A methionine on one helix of the target, a TIGR01244 family sulfur transferase from Vitreoscilla, lies at the center of this site. Other hydrophobic side chains surround it, and a loop of methionines and polar residues runs along one edge. A 65-residue minibinder lays its first helix across this surface. All structures and mutation effects described here are computed, not measured.

Target sequence: MNLALLVENLYVSNQLQSEEDVQKLADVGVKYLMCNRPDGEEAAQASFEQVTAWAHAHGIETTHLPVVMNQMNMEDVSQFAQWFAQHEGDVKGVYCRTGTRSSLLWALSQVDLGKVNAIEAITTVAQSGRNISGAAMMLQQLEPHTKEA

Starting binder: SLRREFIFRVYVHLYYFELSFKEMREKGVSKEEARRRIEKMMREFMEFLEEGKRKFAEARRRGEI

This is the structural model for those sequences.
């Protein structure tokens, strides 16, 4: 398990494979957990339903926002932003296969909202142990622009 | 906007290519497996471009752009 604090109240993890993994999320105070991985990407992958059963046993609510990397769109970014804002102040967890899709969704959502710029988002994700520098152009495209006259 | 969403998706596909090439190199996949993955990625990208053409053509027909 590669669990890291990304920003205040948000943890990022790779695939959750056992109830012990979910217990570790509960131990750090996670109350809301989002899965960004479609079911069935790997044969041995614990399903979202299975992770939800473990999460409920530990008082954690779950949300499924599955993303196939090459099919990621602005609606995914918007739904992530909505979920993140909806649970402001609560400790949250997000996961996918490696945590990279989840980290990228966070980064895109915050850049789109003007809360951070692309470089800040990439740096923040890097400090948590994940590299999204290849998405720099994707992130920069969402930065707020000065209004034109 | 339709244009902004299209450009975003182009960058998504480009990033996905980069991630896929890196993974294939790191895992040392066979030349045959690499060809299959590249062909699939290119097919998916071409399908996305064709979908975009249809969406822009429809928007133009409706006077939305």
């Amino acid at each position: 398990m590669n669990l890291a604090l990304l920003v205040e109240n948000l943890y990022v993890s790779n695939q959750l494979q056992s109830e012990e993994d979910v217990q570790k999320l509960a131990d750090v105070g996670v109350k809301y957990l989002m899965c960004n991985r479609p079911d069935g990407e790997e044969a041995a992958q614990a399903s979202f339903e299975q992770v939800t059963a473990w999460a409920h046993a530990h008082g954690i609510e779950t949300t499924h926002l599955p993303v196939v990397m090459n099919q990621m769109n602005m609606e995914d970014v918007s739904q992530f932003a909505q979920w993140f804002a909806q649970h402001e102040g609560d400790v949250k967890g997000v996961y996918c296969r490696t945590g990279t899709r989840s980290s990228l969704l966070w980064a895109l959502s915050q850049v789109d909202l003007g809360k951070v710029n692309a470089i800040e988002a990439i740096t923040t994700v890097a400090q948590s142990g994940r590299n999204i520098s290849g998405a720099a152009m994707m992130l920069q495209q969402l930065e707020p622009h000065t209004k034109e006259a | 906007s339709l244009r902004r969403e299209f450009i975003f998706r182009v960058y998504v596909h480009l990033y996905y290519f980069e991630l896929s090439f890196k993974e294939m190199r790191e895992k040392g996949v066979s030349k045959e497996e690499a060809r299959r993955r590249i062909e699939k990625m290119m097919r998916e990208f071409m399908e996305f471009l064709e979908e975009g053409k249809r969406k822009f053509a429809e928007a133009r027909r409706r006077g939305e752009i």

The central methionine is M138, and the loop runs from M69 to N73. Below, residues numbered up to 65 are the binder's, and higher numbers are the target's. Each variant is compared with the parent, the best design so far, and only an improvement replaces it.

We begin with E5→W, at a glutamate that rests against M74. This variant is likely to bind the target about as well as the parent. The tryptophan finds no lasting partner, so the M74 contact seems dispensable. A salt bridge appears elsewhere, between E23 and R97, with no net benefit.

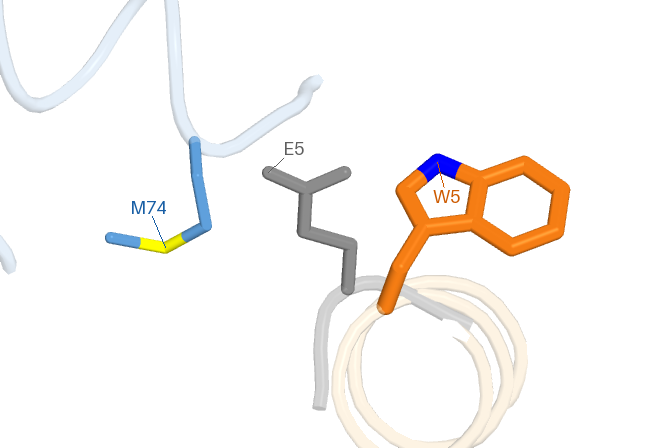
E5→W beside M74, with the old side chain in gray, the new one in orange and target residues in blue. Throughout, dashed lines are the polar contacts of just the one model drawn; the description keeps to bonds found in a majority of the models.

V12 sits between the loop and the central helix, touching M69, N70, M72 and M138. With V12→W applied, binding is presumably much reduced. The binder can no longer be placed reliably, probably because an indole is too large for a space that valine fits.

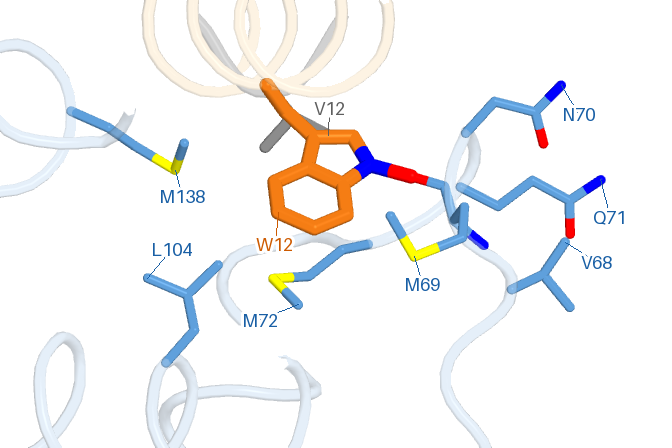
V12→W with the M69 to M72 stretch, L104 and M138.

R9 lies along Q71 and N73 and hydrogen-bonds to the backbone of M72. Once R9→Y is introduced, the design is predicted to be a far weaker binder. Its position becomes uncertain. A rigid tyrosine probably cannot reach the loop backbone as a long, flexible arginine does.

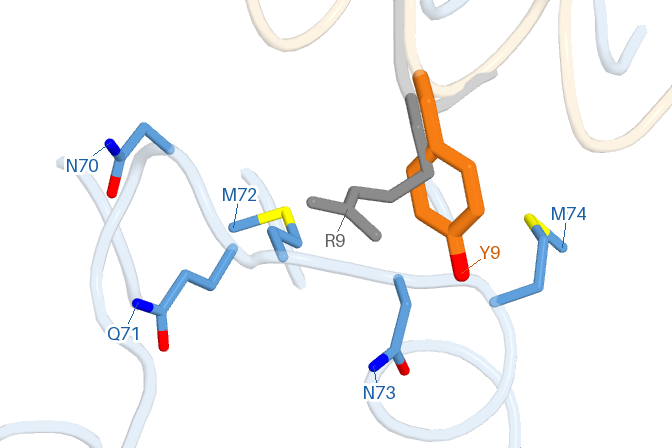
R9→Y alongside target residues N70 to M74.

F8→W enlarges a ring nestled among N73, M74, L108, M138 and L142. The variant is likely to bind about as avidly as the parent. Tryptophan adds M72, V77 and Q141 and hydrogen-bonds to the M138 backbone, but I7, R9 and V12 lose contact with Q141, Q71 and M72, respectively. The gains and losses may cancel.

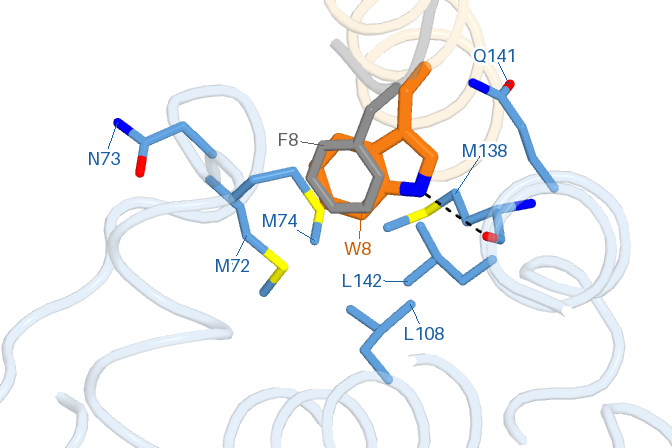
F8→W among M74, L108, M138, Q141 and L142.

F8→H puts a smaller ring into the same pocket by M74, L108 and L142. With this mutation, binding is presumably sharply reduced. No trustworthy arrangement of the complex emerges. Since phenylalanine and tryptophan both serve, the pocket seems to need a large hydrophobic ring, and histidine is likely too small and polar.

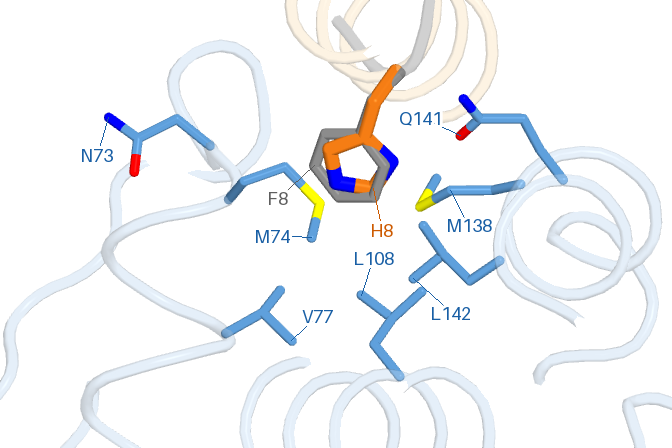
F8→H overlaid on the parent's pose, near M74, L108, M138 and L142.

Y11 leans on M137, M138 and Q141. Once Y11→R is introduced, the design becomes a tighter binder in the prediction, and the new parent. Arginine keeps those neighbors and adds a hydrogen bond to Q141, which plausibly helps: its aliphatic stem can cover the methionines while its tip meets the amide. Meanwhile F8 replaces I7 against Q141, and the E23 salt bridge to R97 forms.

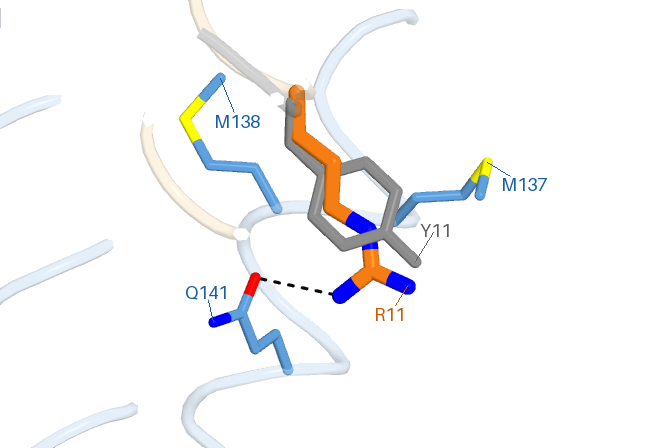
Y11→R next to M137, M138 and Q141.

R61→A trims an arginine on the binder's second helix that has no persistent contact with the target. The variant is likely to bind about as well as the parent. Alanine also stays clear of the target, as expected for a position outside the interface.

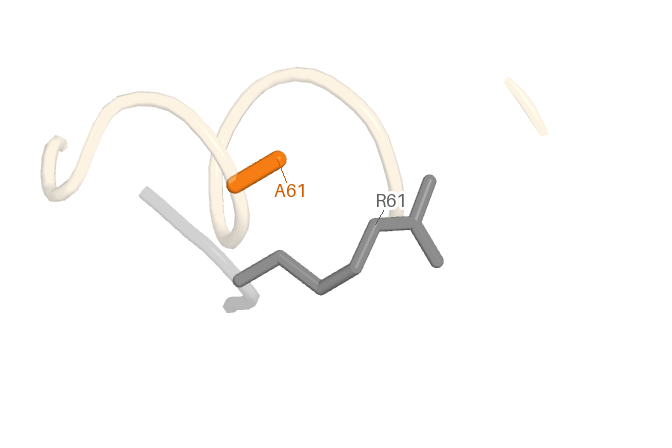
R61→A, with no target residue near enough to show.

R9→N shortens the arginine that now hydrogen-bonds to the backbones of both N70 and M72 while lying against Q71 and N73. With it applied, binding is presumably greatly reduced. The model cannot settle where the binder sits. Asparagine can donate hydrogen bonds too, so this result and the tyrosine's suggest that arginine's reach, and perhaps its charge, matters.

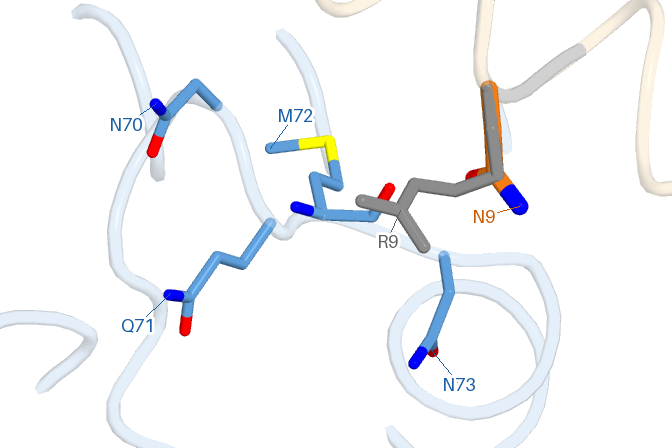
R9→N overlaid on the parent's pose, beside N70 to N73.

Y15 occupies a hollow lined by M69, L104, G134, A135 and M138. Once Y15→F is introduced, the design is predicted to bind more tightly, and it becomes the parent. Phenylalanine retains these contacts and adds I132. The tyrosine hydroxyl had no evident hydrogen-bond partner on the target, so removing it probably avoids the cost of burying a polar group.

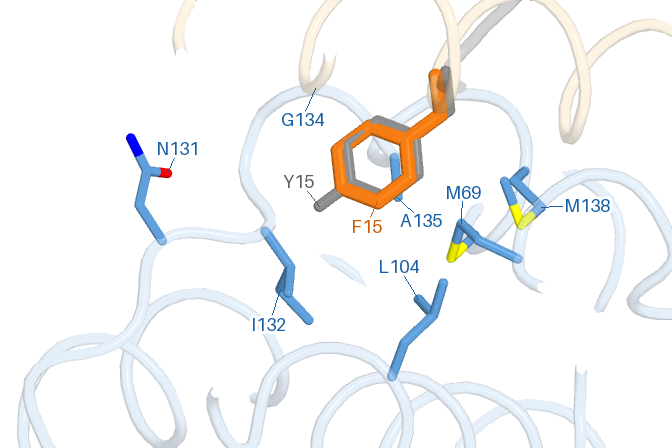
Y15→F among M69, L104, I132, G134, A135 and M138.

F15→W tests a larger ring in this hollow, which spans from M69 to I132 and M138. The variant is likely to bind far less avidly than the parent. Tryptophan reaches T100 but gives up I132. V12 and L19 also leave M69, and R9 loses its bond to the N70 backbone, suggesting that the extra bulk pries the helix from the loop.

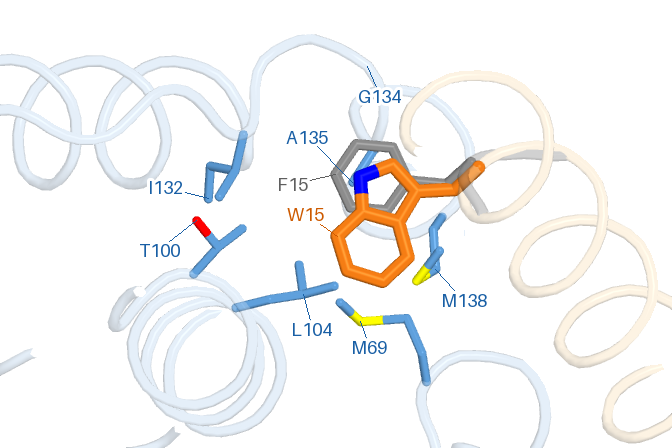
F15→W with M69, T100, L104, I132 and M138.

F15→V swaps the ring that touches M69, L104 and I132 for a short, branched side chain. With this change, binding is presumably much diminished. The binder has no dependable placement, perhaps because valine leaves most of the hollow empty.

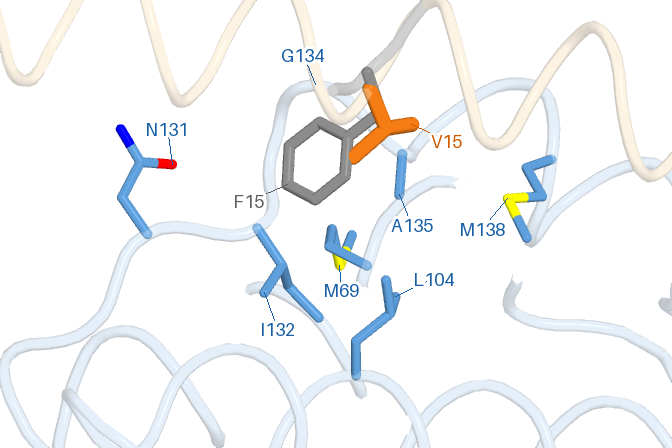
F15→V facing M69, L104, I132 and M138.

F15→L offers a longer aliphatic replacement for the same ring. Once it is introduced, the design is expected to be a much weaker binder. Leucine touches G134, A135 and M138 but misses M69, L104 and I132, and both V12 and L19 lose M69. Hydrophobicity alone seems insufficient without the ring's length and flat face.

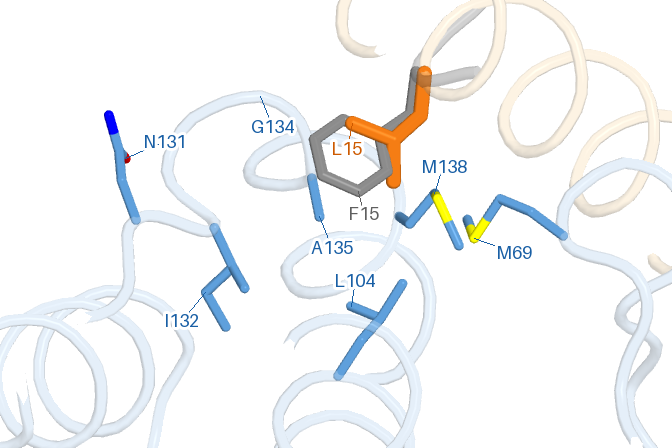
F15→L near M69, L104, G134, A135 and M138.

F15→I places leucine's β-branched isomer where the ring bridges M69 and M138. This variant is likely to bind far less well than the parent. The predicted complex is unreliable, but the outcome fits the idea that aliphatic side chains underfill a hollow closely matched to phenylalanine.

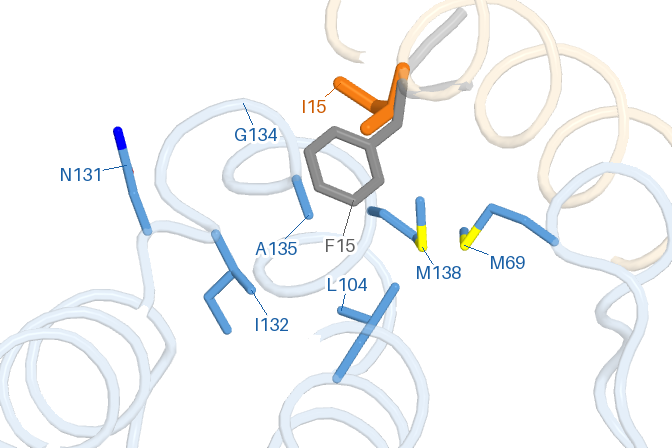
F15→I overlaid on the parent's pose, with M69, L104, I132 and M138.

G52→W changes a glycine in the second helix that makes no stable contact with the target. With it applied, binding is presumably enhanced, and this variant is the new parent. Tryptophan has no stable target contact either, and V12 loses M69, so the contacts do not explain the gain. Replacing a flexible glycine might steady the binder's own fold, but that is conjecture.

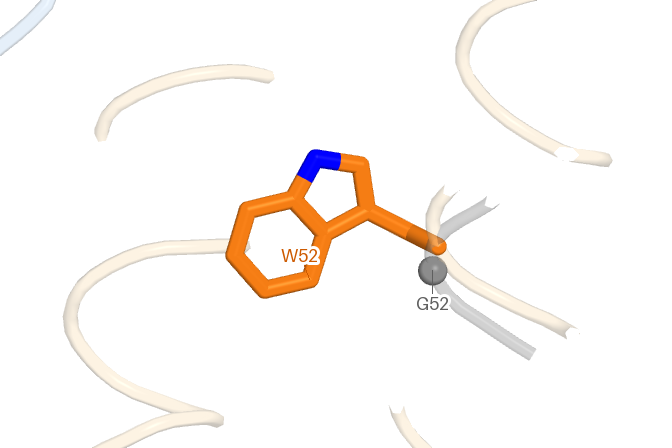
G52→W, with no target residue within drawing distance.

H13 rests on N70 and hydrogen-bonds to its backbone. Once H13→F is introduced, the design is predicted to bind neither more tightly nor more weakly. Phenylalanine stays against N70 without the hydrogen bond, and V12 regains M69. That bond appears optional, at least when another ring takes histidine's place.

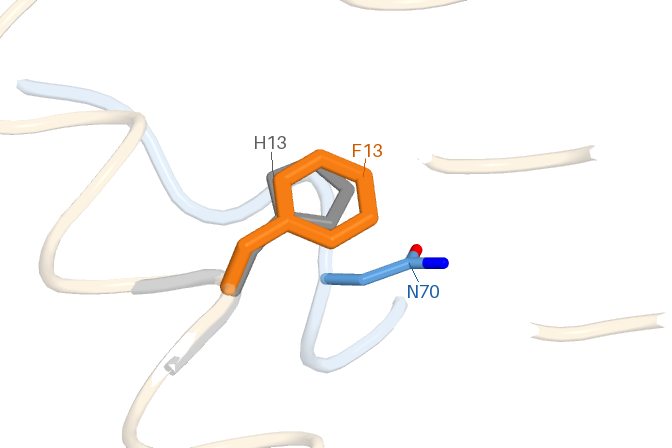
H13→F against N70.

V12→H alters a valine that now touches N70 and M138. The variant is likely to bind much less avidly than the parent. Histidine hydrogen-bonds to the backbones of M69 and M72 and adds contact with Q71, but R9 loses its own backbone bonds and F15 loses M69. The new bonds apparently come at the expense of more valuable interactions.

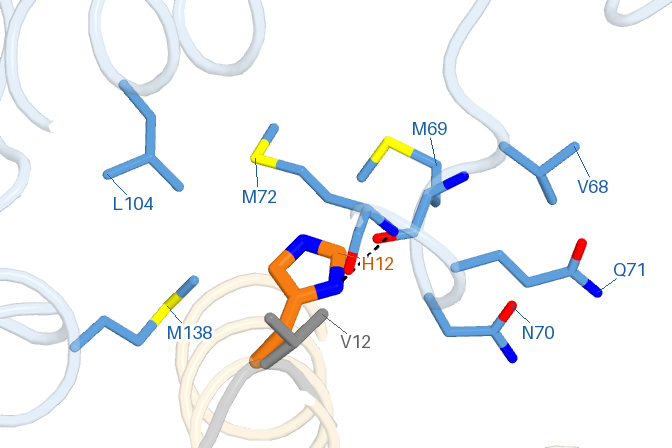
V12→H with the M69 to M72 stretch, L104 and M138.

V12→L adds just one carbon to the side chain between N70 and M138. With it applied, binding is presumably reduced, though less severely. Leucine gains M69 and M72, while F8 loses L142 and R9 loses Q71 and its bond to N70. Every larger residue tried here fares worse than valine, which suggests that this position sets how closely the helix can approach.

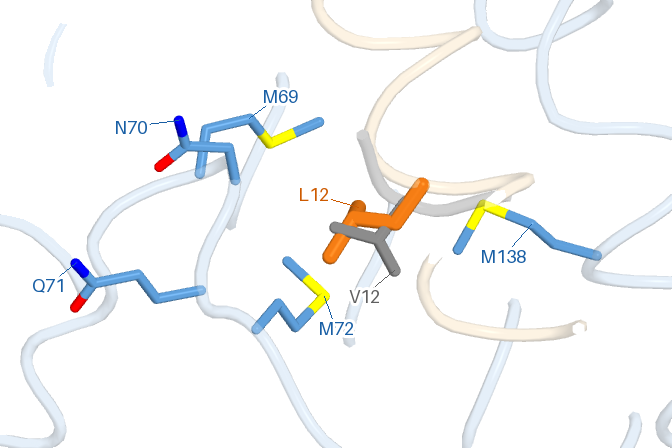
V12→L beside M69, N70, M72 and M138.

E44 reaches from the second helix to hydrogen-bond with N70. Once E44→S is introduced, predicted binding is neither tighter nor weaker. Serine also bonds to N70, so a negative charge seems unnecessary. R9 loses its bond to the N70 backbone, evidently a tolerable loss while its bond to M72 remains.

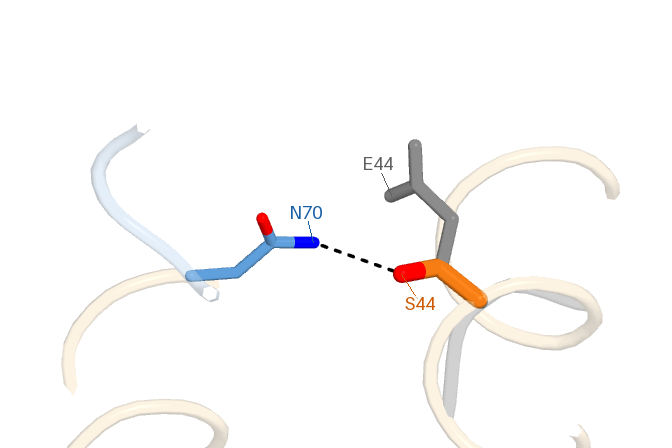
E44→S near N70.

E44→D shortens that same partner of N70 while keeping its charge. The variant is likely to bind about as well as the parent. Aspartate preserves the hydrogen bond, and V12 touches M69 again. N70 appears to accept polar partners of several lengths.

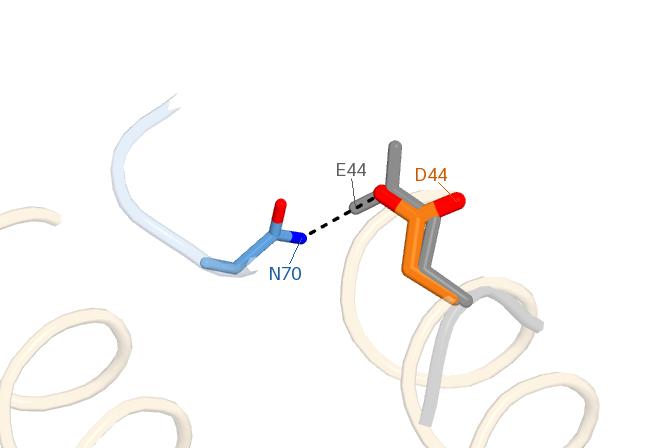
E44→D near N70.

The best design overall carries Y11→R + Y15→F + G52→W. It is predicted to bind far better than the starting design, with a confidently modelled interface.

Final binder: SLRREFIFRVRVHLFYFELSFKEMREKGVSKEEARRRIEKMMREFMEFLEEWKRKFAEARRRGEI

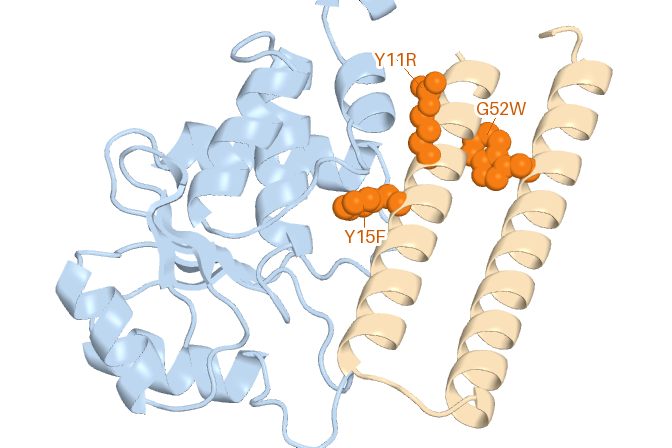
The final complex, with the target in pale blue, the binder in pale orange and the side chains that differ from the start as orange spheres.

The predictions favor a helix that surrounds M138 with well-fitted hydrophobic side chains. Position 8 needs a large ring, phenylalanine or tryptophan, against M74, L108 and L142. Position 15 is stricter, preferring phenylalanine between M69, L104 and I132, and position 12 does best as a compact valine. At the edges, the predictions favor arginine at 9 to hold the loop backbone and arginine at 11 to cover M137 and bond with Q141. Tryptophan at 52 is favored for reasons the interface does not reveal, while positions 5, 13, 44 and 61 tolerate the changes tried.

The changes to avoid are histidine at 8, tyrosine or asparagine at 9, added bulk at 12, and a hydroxyl, an indole or an aliphatic side chain at 15. Above all, be wary of a side chain that gains contacts of its own by pulling its neighbors away from the target's M69 to N73 loop.